Nanobody design against a DUF397 domain-containing protein

The target was a DUF397 domain-containing protein, with the sequence: MTELYELSLATVVFSKACGGNTHPDGEACVTLARIGPDAWALGDTKRPGAEPLRFTTAELDAAGIDPGRFGLSA

The starting nanobody, numbered sequentially along its chain like the target, was: QVQLQESGGGLVQAGGSLRLSCKASGITSSIFLMTWYRQAPGKERELVALIFFGGSTYTVDSVKGRFTISRDNVQNTVYLEMNNLKPEDTAVYYCNALTVRPIRMYWGQGTQVTVSS

Here is the predicted structure of the unmutated complex.
């Protein structure tokens, strides 16, 4: 996926995983969206305009980042 | 849980070089990857280069061949070596760390790089 950073984000909806009631005071929420069959984008609600980081599914798995925590299917 | 401190910015003439440093402190064993972003006036923060804990790197095409990201695991420091600088590289450069368990992003305060023609 050398084209990972060429994928469009125009219609992509990000889901949060800041853990509802676990950390109420000032903790940044990370967001995740699927942007292709094997491609994901990760963002930060404290810097919503910053360019999201992009991962393949294999890279997400290696990081231990579970899309299910964000309400998404792998 | 992670604090980041950037340094090494400054004023340089076009064609010159700078090396930026980002020192991480706190619970640094949780860091999965570190990223350099930059923000020019009137723009959002854009990705420049990143390095995974395992050593793999990615550098955006606009600076590939001129910028190199590297890491010193002993000092918990990530570097951005910038060569053949151009006025279009003028920006505040920010360091970012992505941790796992918990999954979070941390940002430094930024360091200014100004490239004069």
């Amino acid at each position: 996926m050398t084209e990972l950073y060429e994928l469009s984000l125009a219609t992509v909806v990000f889901s949060k995983a800041c853990g509802g009631n676990t950390h109420p005071d000032g903790e940044a929420c990370v967001t995740l969206a699927r942007i292709g069959p094997d491609a994901w984008a990760l963002g930060d609600t404290k810097r919503p305009g910053a360019e999201p980081l992009r991962f393949t599914t294999a890279e997400l798995d290696a990081a231990g980042i579970d899309p299910g925590r964000f309400g998404l299917s792998a | 849980q992670v604090q980041l401190q950037e340094s090494g910015g400054g004023l340089v003439q076009a064609g010159g070089s700078l090396r930026l440093s980002c020192k991480a402190s706190g619970i640094t064993s949780s860091i999965f990857l570190m990223t350099w972003y930059r923000q020019a006036p009137g723009k959002e923060r854009e990705l420049v280069a990143l390095i995974f804990f395992g050593g793999s790197t990615y550098t955006v095409d606009s600076v590939k061949g001129r910028f190199t990201i590297s890491r010193d695991n002993v000092q918990n420091t990530v570097y951005l070596e910038m060569n053949n600088l151009k006025p279009e590289d003028t920006a505040v450069y920010y360091c970012n760390a992505l941790t796992v368990r918990p999954i979070r992003m941390y940002w430094g305060q930024g360091t200014q790089v100004t490239v004069s023609s």

Nothing was measured: all structures and outcomes here were computed predictions.

With F52L in place, predicted binding fell, and the starting design remained the template. F52, in the binder's CDR2, had rested against target F55, and the variant could not be placed reliably on the target. Leucine is hydrophobic too, but probably replaced that ring-to-ring contact poorly while offering nothing new.

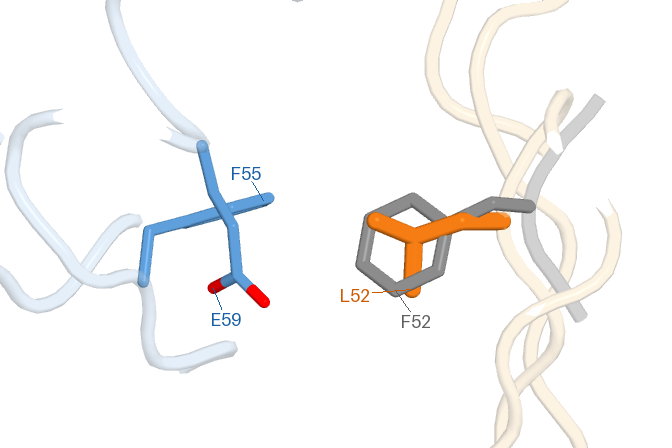
F52L is shown near target F55 and E59, with the old side chain gray, the new one orange and target residues blue. Each close-up shows one of several predicted models, with close polar atoms joined by dashes; the discussion ignores those that don't recur across predictions.

Per the model, binding after L33F/L50Y/F52D moved sharply downward from the template, which was kept. Binder L33 in CDR1 and F52 had both met target F55, while L50 in CDR2 only grazed target Y5 and L53. No dependable complex emerged. The new rings may have crowded the interface, or the aspartate may have been repelled by nearby target E59.

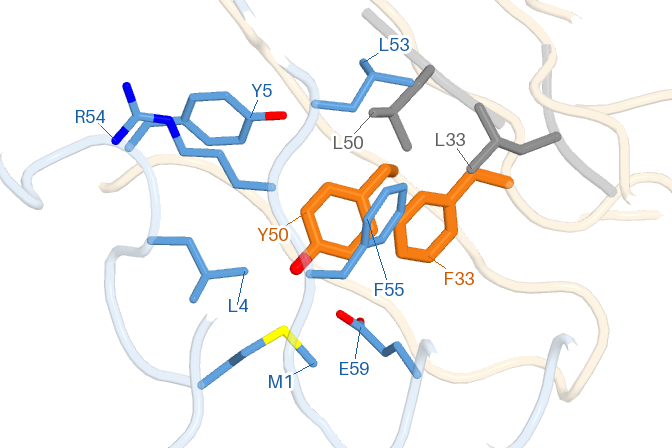
L33F and L50Y are shown with target Y5, L53, F55 and E59.

F32W/T35L/F52L was predicted to destabilize the complex and was set aside. In CDR1, F32 had covered target A62 and A63, and T35 had touched target L53. The candidate's position on the target was uncertain. Since F52L had already cost binding alone, the result said little about the two larger CDR1 side chains.

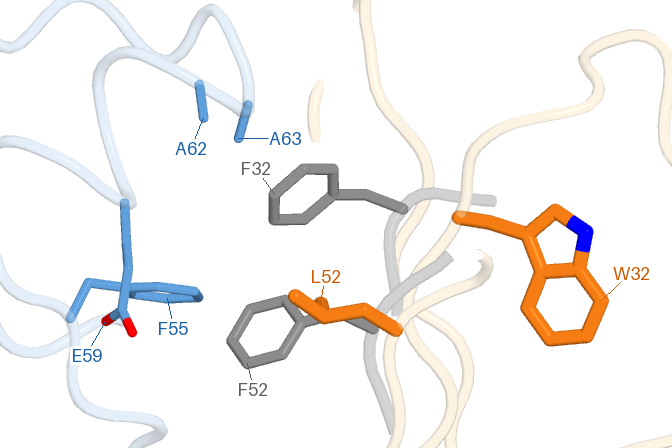
F52L and F32W are overlaid on the template's pose beside target F55, E59, A62 and A63.

T35I appeared detrimental to modelled binding and was dropped. Isoleucine might seem a natural partner for target L53, but no trustworthy arrangement was found. It adds bulk and removes threonine's hydroxyl, so the site may have needed threonine's particular size and polarity.

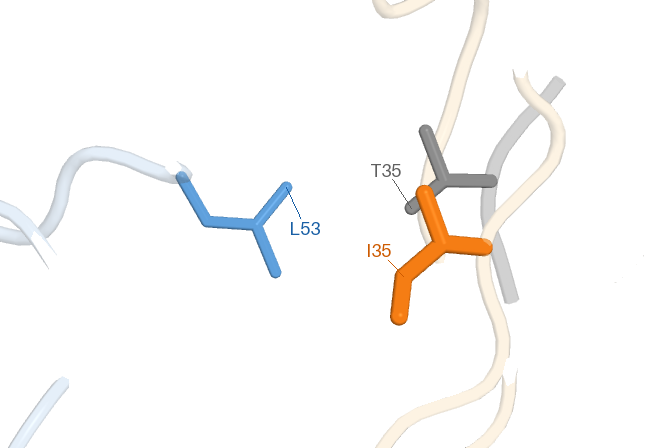
T35I is shown beside target L53.

Once L50V/Y58D/R104Q was in the sequence, expected affinity was higher, and this candidate became the template. Binder V50 kept only a faint touch on target L53, and position 58 in CDR2 traded target Y5 for M1. In CDR3, R104 gave up a salt bridge with target E27, leaving Q104 brushing target A28, V30 and K46. Binder M105 gained a backbone hydrogen bond to K46, while T35 loosened from L53. Removing a positive charge near that lysine may have helped, but no substitution could be credited alone. The salt bridge was evidently dispensable.

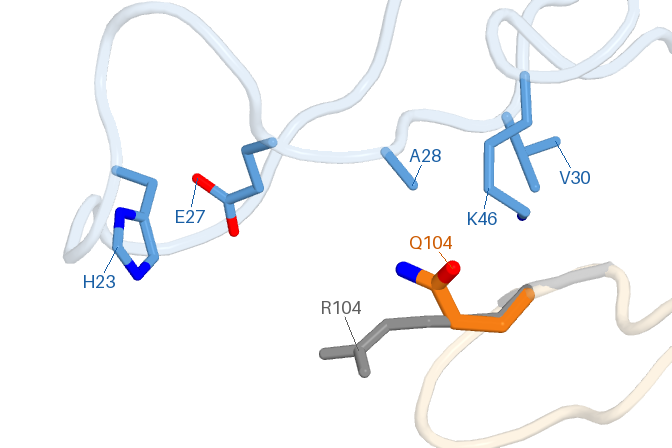
R104Q is shown with target E27, A28, V30 and K46.

In terms of predicted binding, F52Y/L98Q/V100P made the binder far inferior to the template, which stayed. F52 by then only skimmed target F55, whereas L98 and V100 in CDR3 lay against target L42 and A63, respectively. The complex was poorly defined. A polar amide in a hydrophobic patch and a proline constraining the loop were both plausible causes.

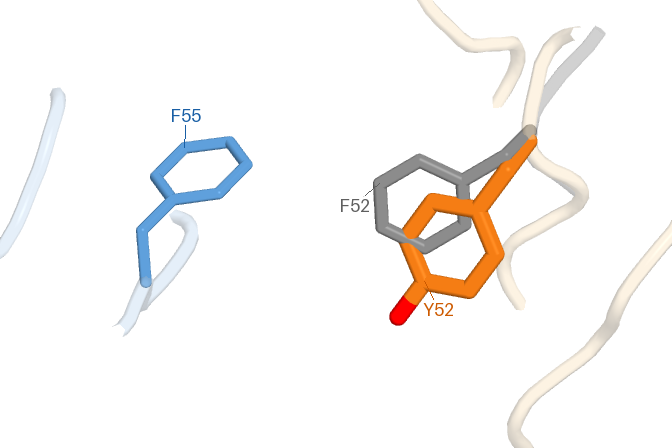
F52Y is overlaid on the template's pose beside target F55.

With F32Y/V50F/I103G in place, computed binding fell steeply, and the candidate was discarded. Binder F32 had contacted target A62 and A63, V50 had grazed target L53, and I103 in CDR3 had nestled against target V30 and I65. The model settled on no clear binding mode. Glycine would have removed that last hydrophobic contact and loosened the loop, although the other substitutions may have contributed.

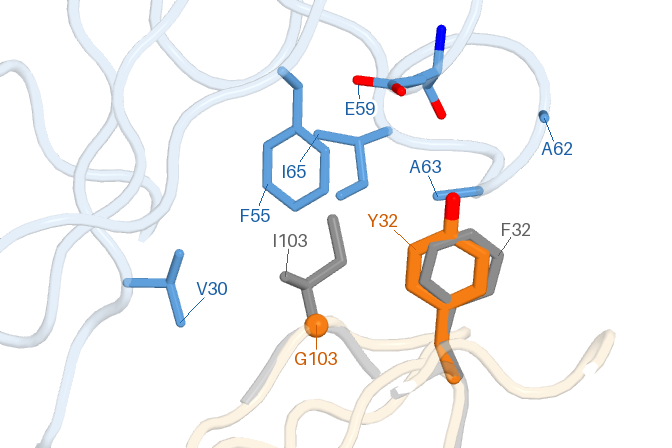
F32Y and I103G are overlaid on the template's pose among target V30, A62, A63 and I65.

Per the model, binding after M105F moved upward, and the substitution joined the template. This CDR3 methionine had lain across target L42, G43, D44 and L53. Phenylalanine kept those contacts and the backbone hydrogen bond to target K46, and also reached target V30; binder L33 gained contact with L53. The rigid, flat ring probably covered this patch of strands more fully, helped by the absence of a side chain at G43.

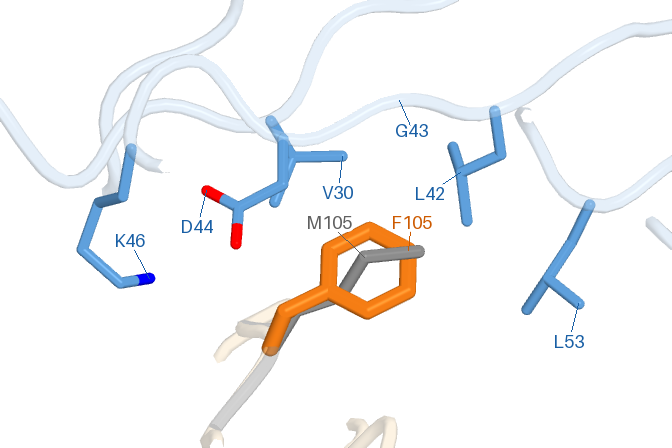
M105F is shown with target V30, L42, G43, D44, K46 and L53.

L33V/V50L/F52K was predicted to stabilize the complex and was carried forward. The smaller V33 still met target L53 and F55, and the restored L50 lightly touched target M1, Y5 and L53. Where F52 had hardly reached F55, K52 lay along target E59 and formed a salt bridge with it. Binder F32 also gained F55, and L98 gained L53 and F55. Charge pairing and a closer hydrophobic fit were likely explanations, though their shares could not be separated.

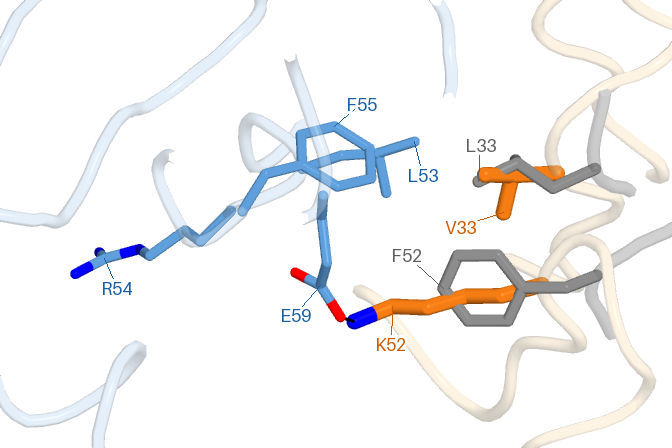
L33V and F52K are shown with target L53, F55 and E59.

L98Y appeared highly detrimental to predicted binding, so leucine was retained. Binder L98 had sat among target L42, L53 and F55, and with tyrosine the complex could not be modelled with confidence. This single substitution suggested a snug hydrophobic site, poorly suited to a long ring ending in a hydroxyl.

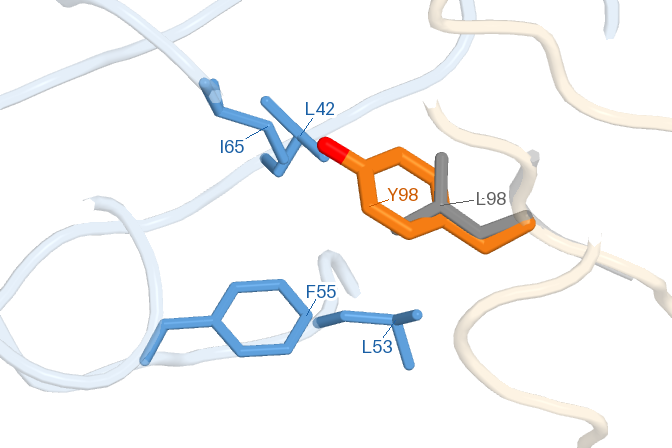
L98Y is overlaid on the template's pose among target L42, L53, F55 and I65.

Once K52F/L98I/F105W was in the sequence, expected affinity was much lower, and the template stood. No reliable geometry was obtained. The candidate removed the charge that paired with target E59, moved the branch point of the side chain facing target L42, L53 and F55, and enlarged the ring over target G43. Even the conservative substitutions may have disturbed a close fit.

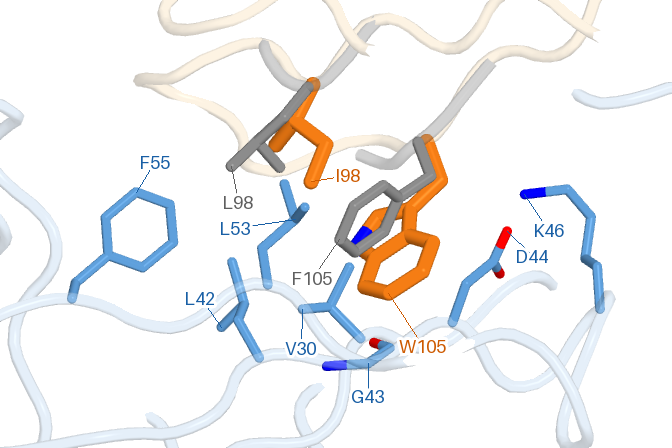
F105W and L98I are overlaid on the template's pose with target L42, G43, L53 and F55.

In terms of modelled binding, T35F/L50F/Q104M left the binder far below the template, and it was not adopted. All three positions had made only glancing contacts: T35 with target L53, L50 with target M1, Y5 and L53, and Q104 with target N21, A28, V30 and K46. The variant's placement was unresolved. Two new rings near L53 may have collided, since light contact need not mean spare room.

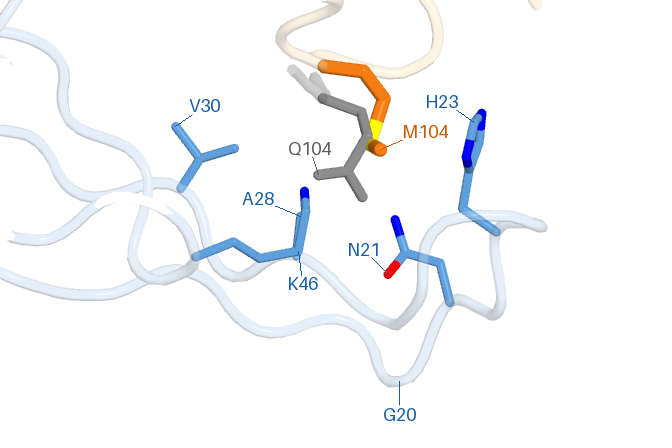
Q104M is shown with target N21, A28, V30 and K46.

With K52F/D58R/I103L in place, predicted binding fell, leaving the template unchanged. Binder F52 touched target F55 and E59, and the salt bridge to E59 passed to R58. Position 58 still met target M1 but exchanged a hydrogen bond to the target's T2 backbone for one to its R54 backbone. L103 kept isoleucine's contacts with target V30, I65 and F70. Elsewhere, framework Y37 gained target L53, but binder V33 lost L53 and F55, and binder L47 lost M1. The relocated salt bridge apparently did not make up for the losses.

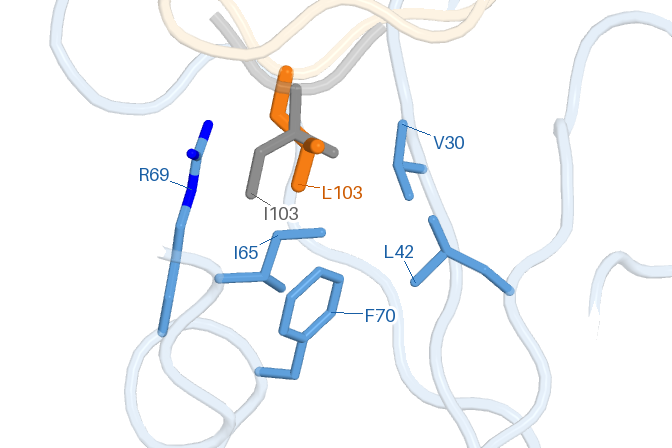
I103L is shown with target V30, I65 and F70.

Per the model, binding after T59I/Q104E/F105E moved far downward, and none of these was kept. Binder T59 in CDR2 had shared a backbone hydrogen bond with target M1, which isoleucine could in principle preserve. With no credible complex to inspect, the likelier culprit was E105, which replaced a well-fitted ring with a negative charge beside target D44. E104 added another charge next door.

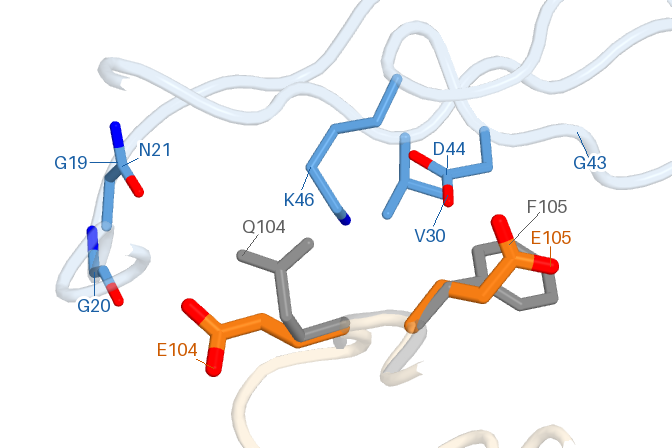
F105E and Q104E are overlaid on the template's pose near target V30, G43, D44 and K46.

F32S/P102S/F105M was predicted to destabilize the complex greatly and was passed over. Binder F32 had spanned target F55 and A63, while P102 in CDR3 just touched target G20. The binding mode became uncertain. Methionine at 105 had been workable earlier, though weaker, so losing the ring at 32 or the proline's stiffness probably added to the cost.

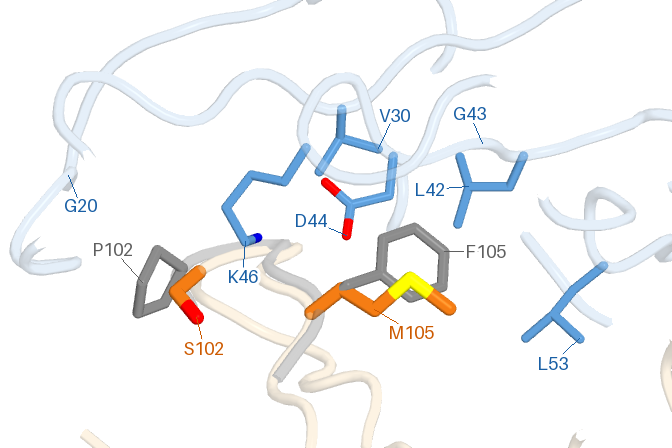
F105M and P102S are overlaid on the template's pose with target G20, V30, L42 and L53.

F53W/I103F/F105H appeared strongly detrimental to computed binding, and the template was retained. Binder F53 in CDR2 had no lasting target contact, so contacts could not explain any effect there. The variant had no convincing placement. Phenylalanine may have been too bulky between target V30, I65 and F70, and histidine too polar for target L42 and L53.

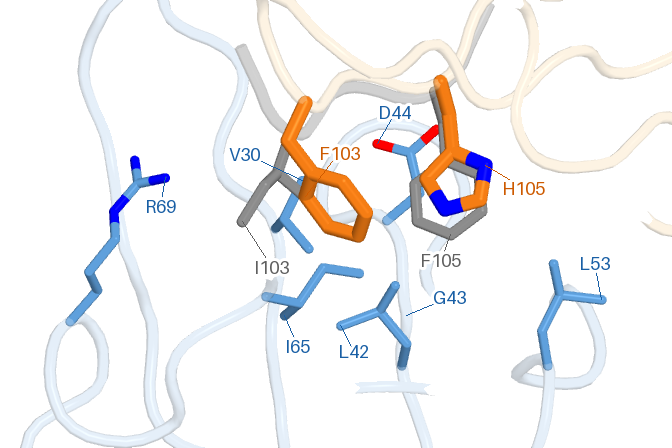
I103F and F105H are overlaid on the template's pose among target V30, L42, L53 and I65.

Once F32I/T35Y/D58Y was in the sequence, expected affinity was far lower, and the candidate was left behind. It removed the ring facing target F55 and A63, added bulk near target L53, and took away the aspartate that hydrogen-bonded to the target's T2 backbone. No well-defined complex remained to show which mattered most.

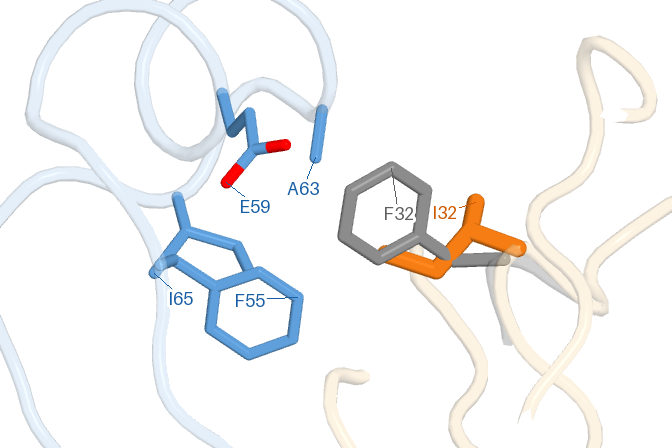
F32I is overlaid on the template's pose near target F55, E59, A63 and I65.

In terms of predicted binding, F32Y/T35S/V100R made the binder much inferior to the template, which again stayed. The model could not position it securely. Binder V100 had lain against target A63 and I65, an unpromising place for a long, charged arginine. The hydroxyl added at 32 and the methyl lost at 35 may also have hurt.

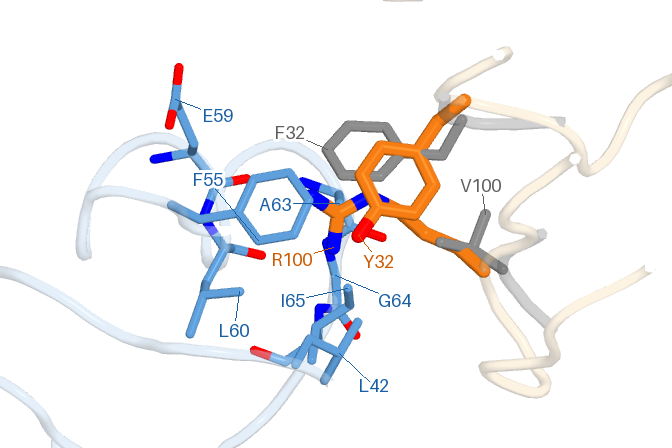
F32Y and V100R are overlaid on the template's pose with target F55, E59, A63 and I65.

The best design was the template established by L33V/V50L/F52K. It differed from the start by L33V/F52K/Y58D/R104Q/M105F and was predicted to bind far better, with a confidently modelled interface. Its sequence was: QVQLQESGGGLVQAGGSLRLSCKASGITSSIFVMTWYRQAPGKERELVALIKFGGSTDTVDSVKGRFTISRDNVQNTVYLEMNNLKPEDTAVYYCNALTVRPIQFYWGQGTQVTVSS

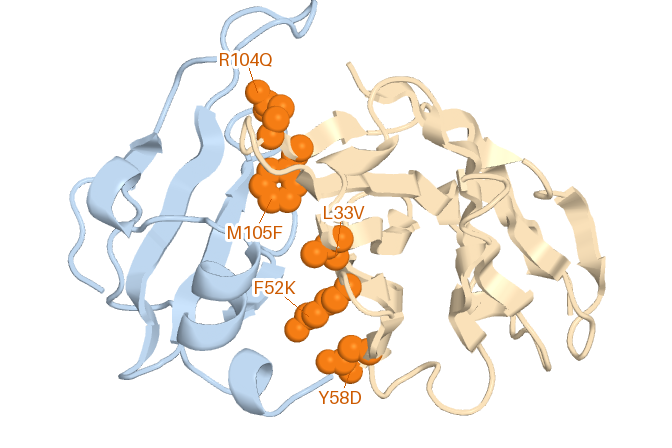
The final complex is shown with the target pale blue, the binder pale orange and side chains that differ from the start as orange spheres.

The predictions favored a closely fitted hydrophobic core over target V30, L42, L53, F55, A63 and I65. On the binder, that meant phenylalanine at 32 and 105, leucine at 98, and compact aliphatic side chains at 33, 100 and 103. Around this core, they favored lysine at 52 for target E59, aspartate at 58 for the target's N-terminus, and neutral glutamine at 104, although these arrived only in combinations. Binder Y37 and R45 hydrogen-bonded to the backbone of target E51, and binder W107 to target D44; none was varied, so their importance went untested.

The predictions argued most directly against tyrosine at 98, isoleucine at 35 and leucine at 52, each tried alone. Combined substitutions also cautioned against replacing T35 at all, putting rings at 50, or bringing polar or charged side chains into the core. Extra bulk was favored at 105, where phenylalanine kept the existing contacts and extended them.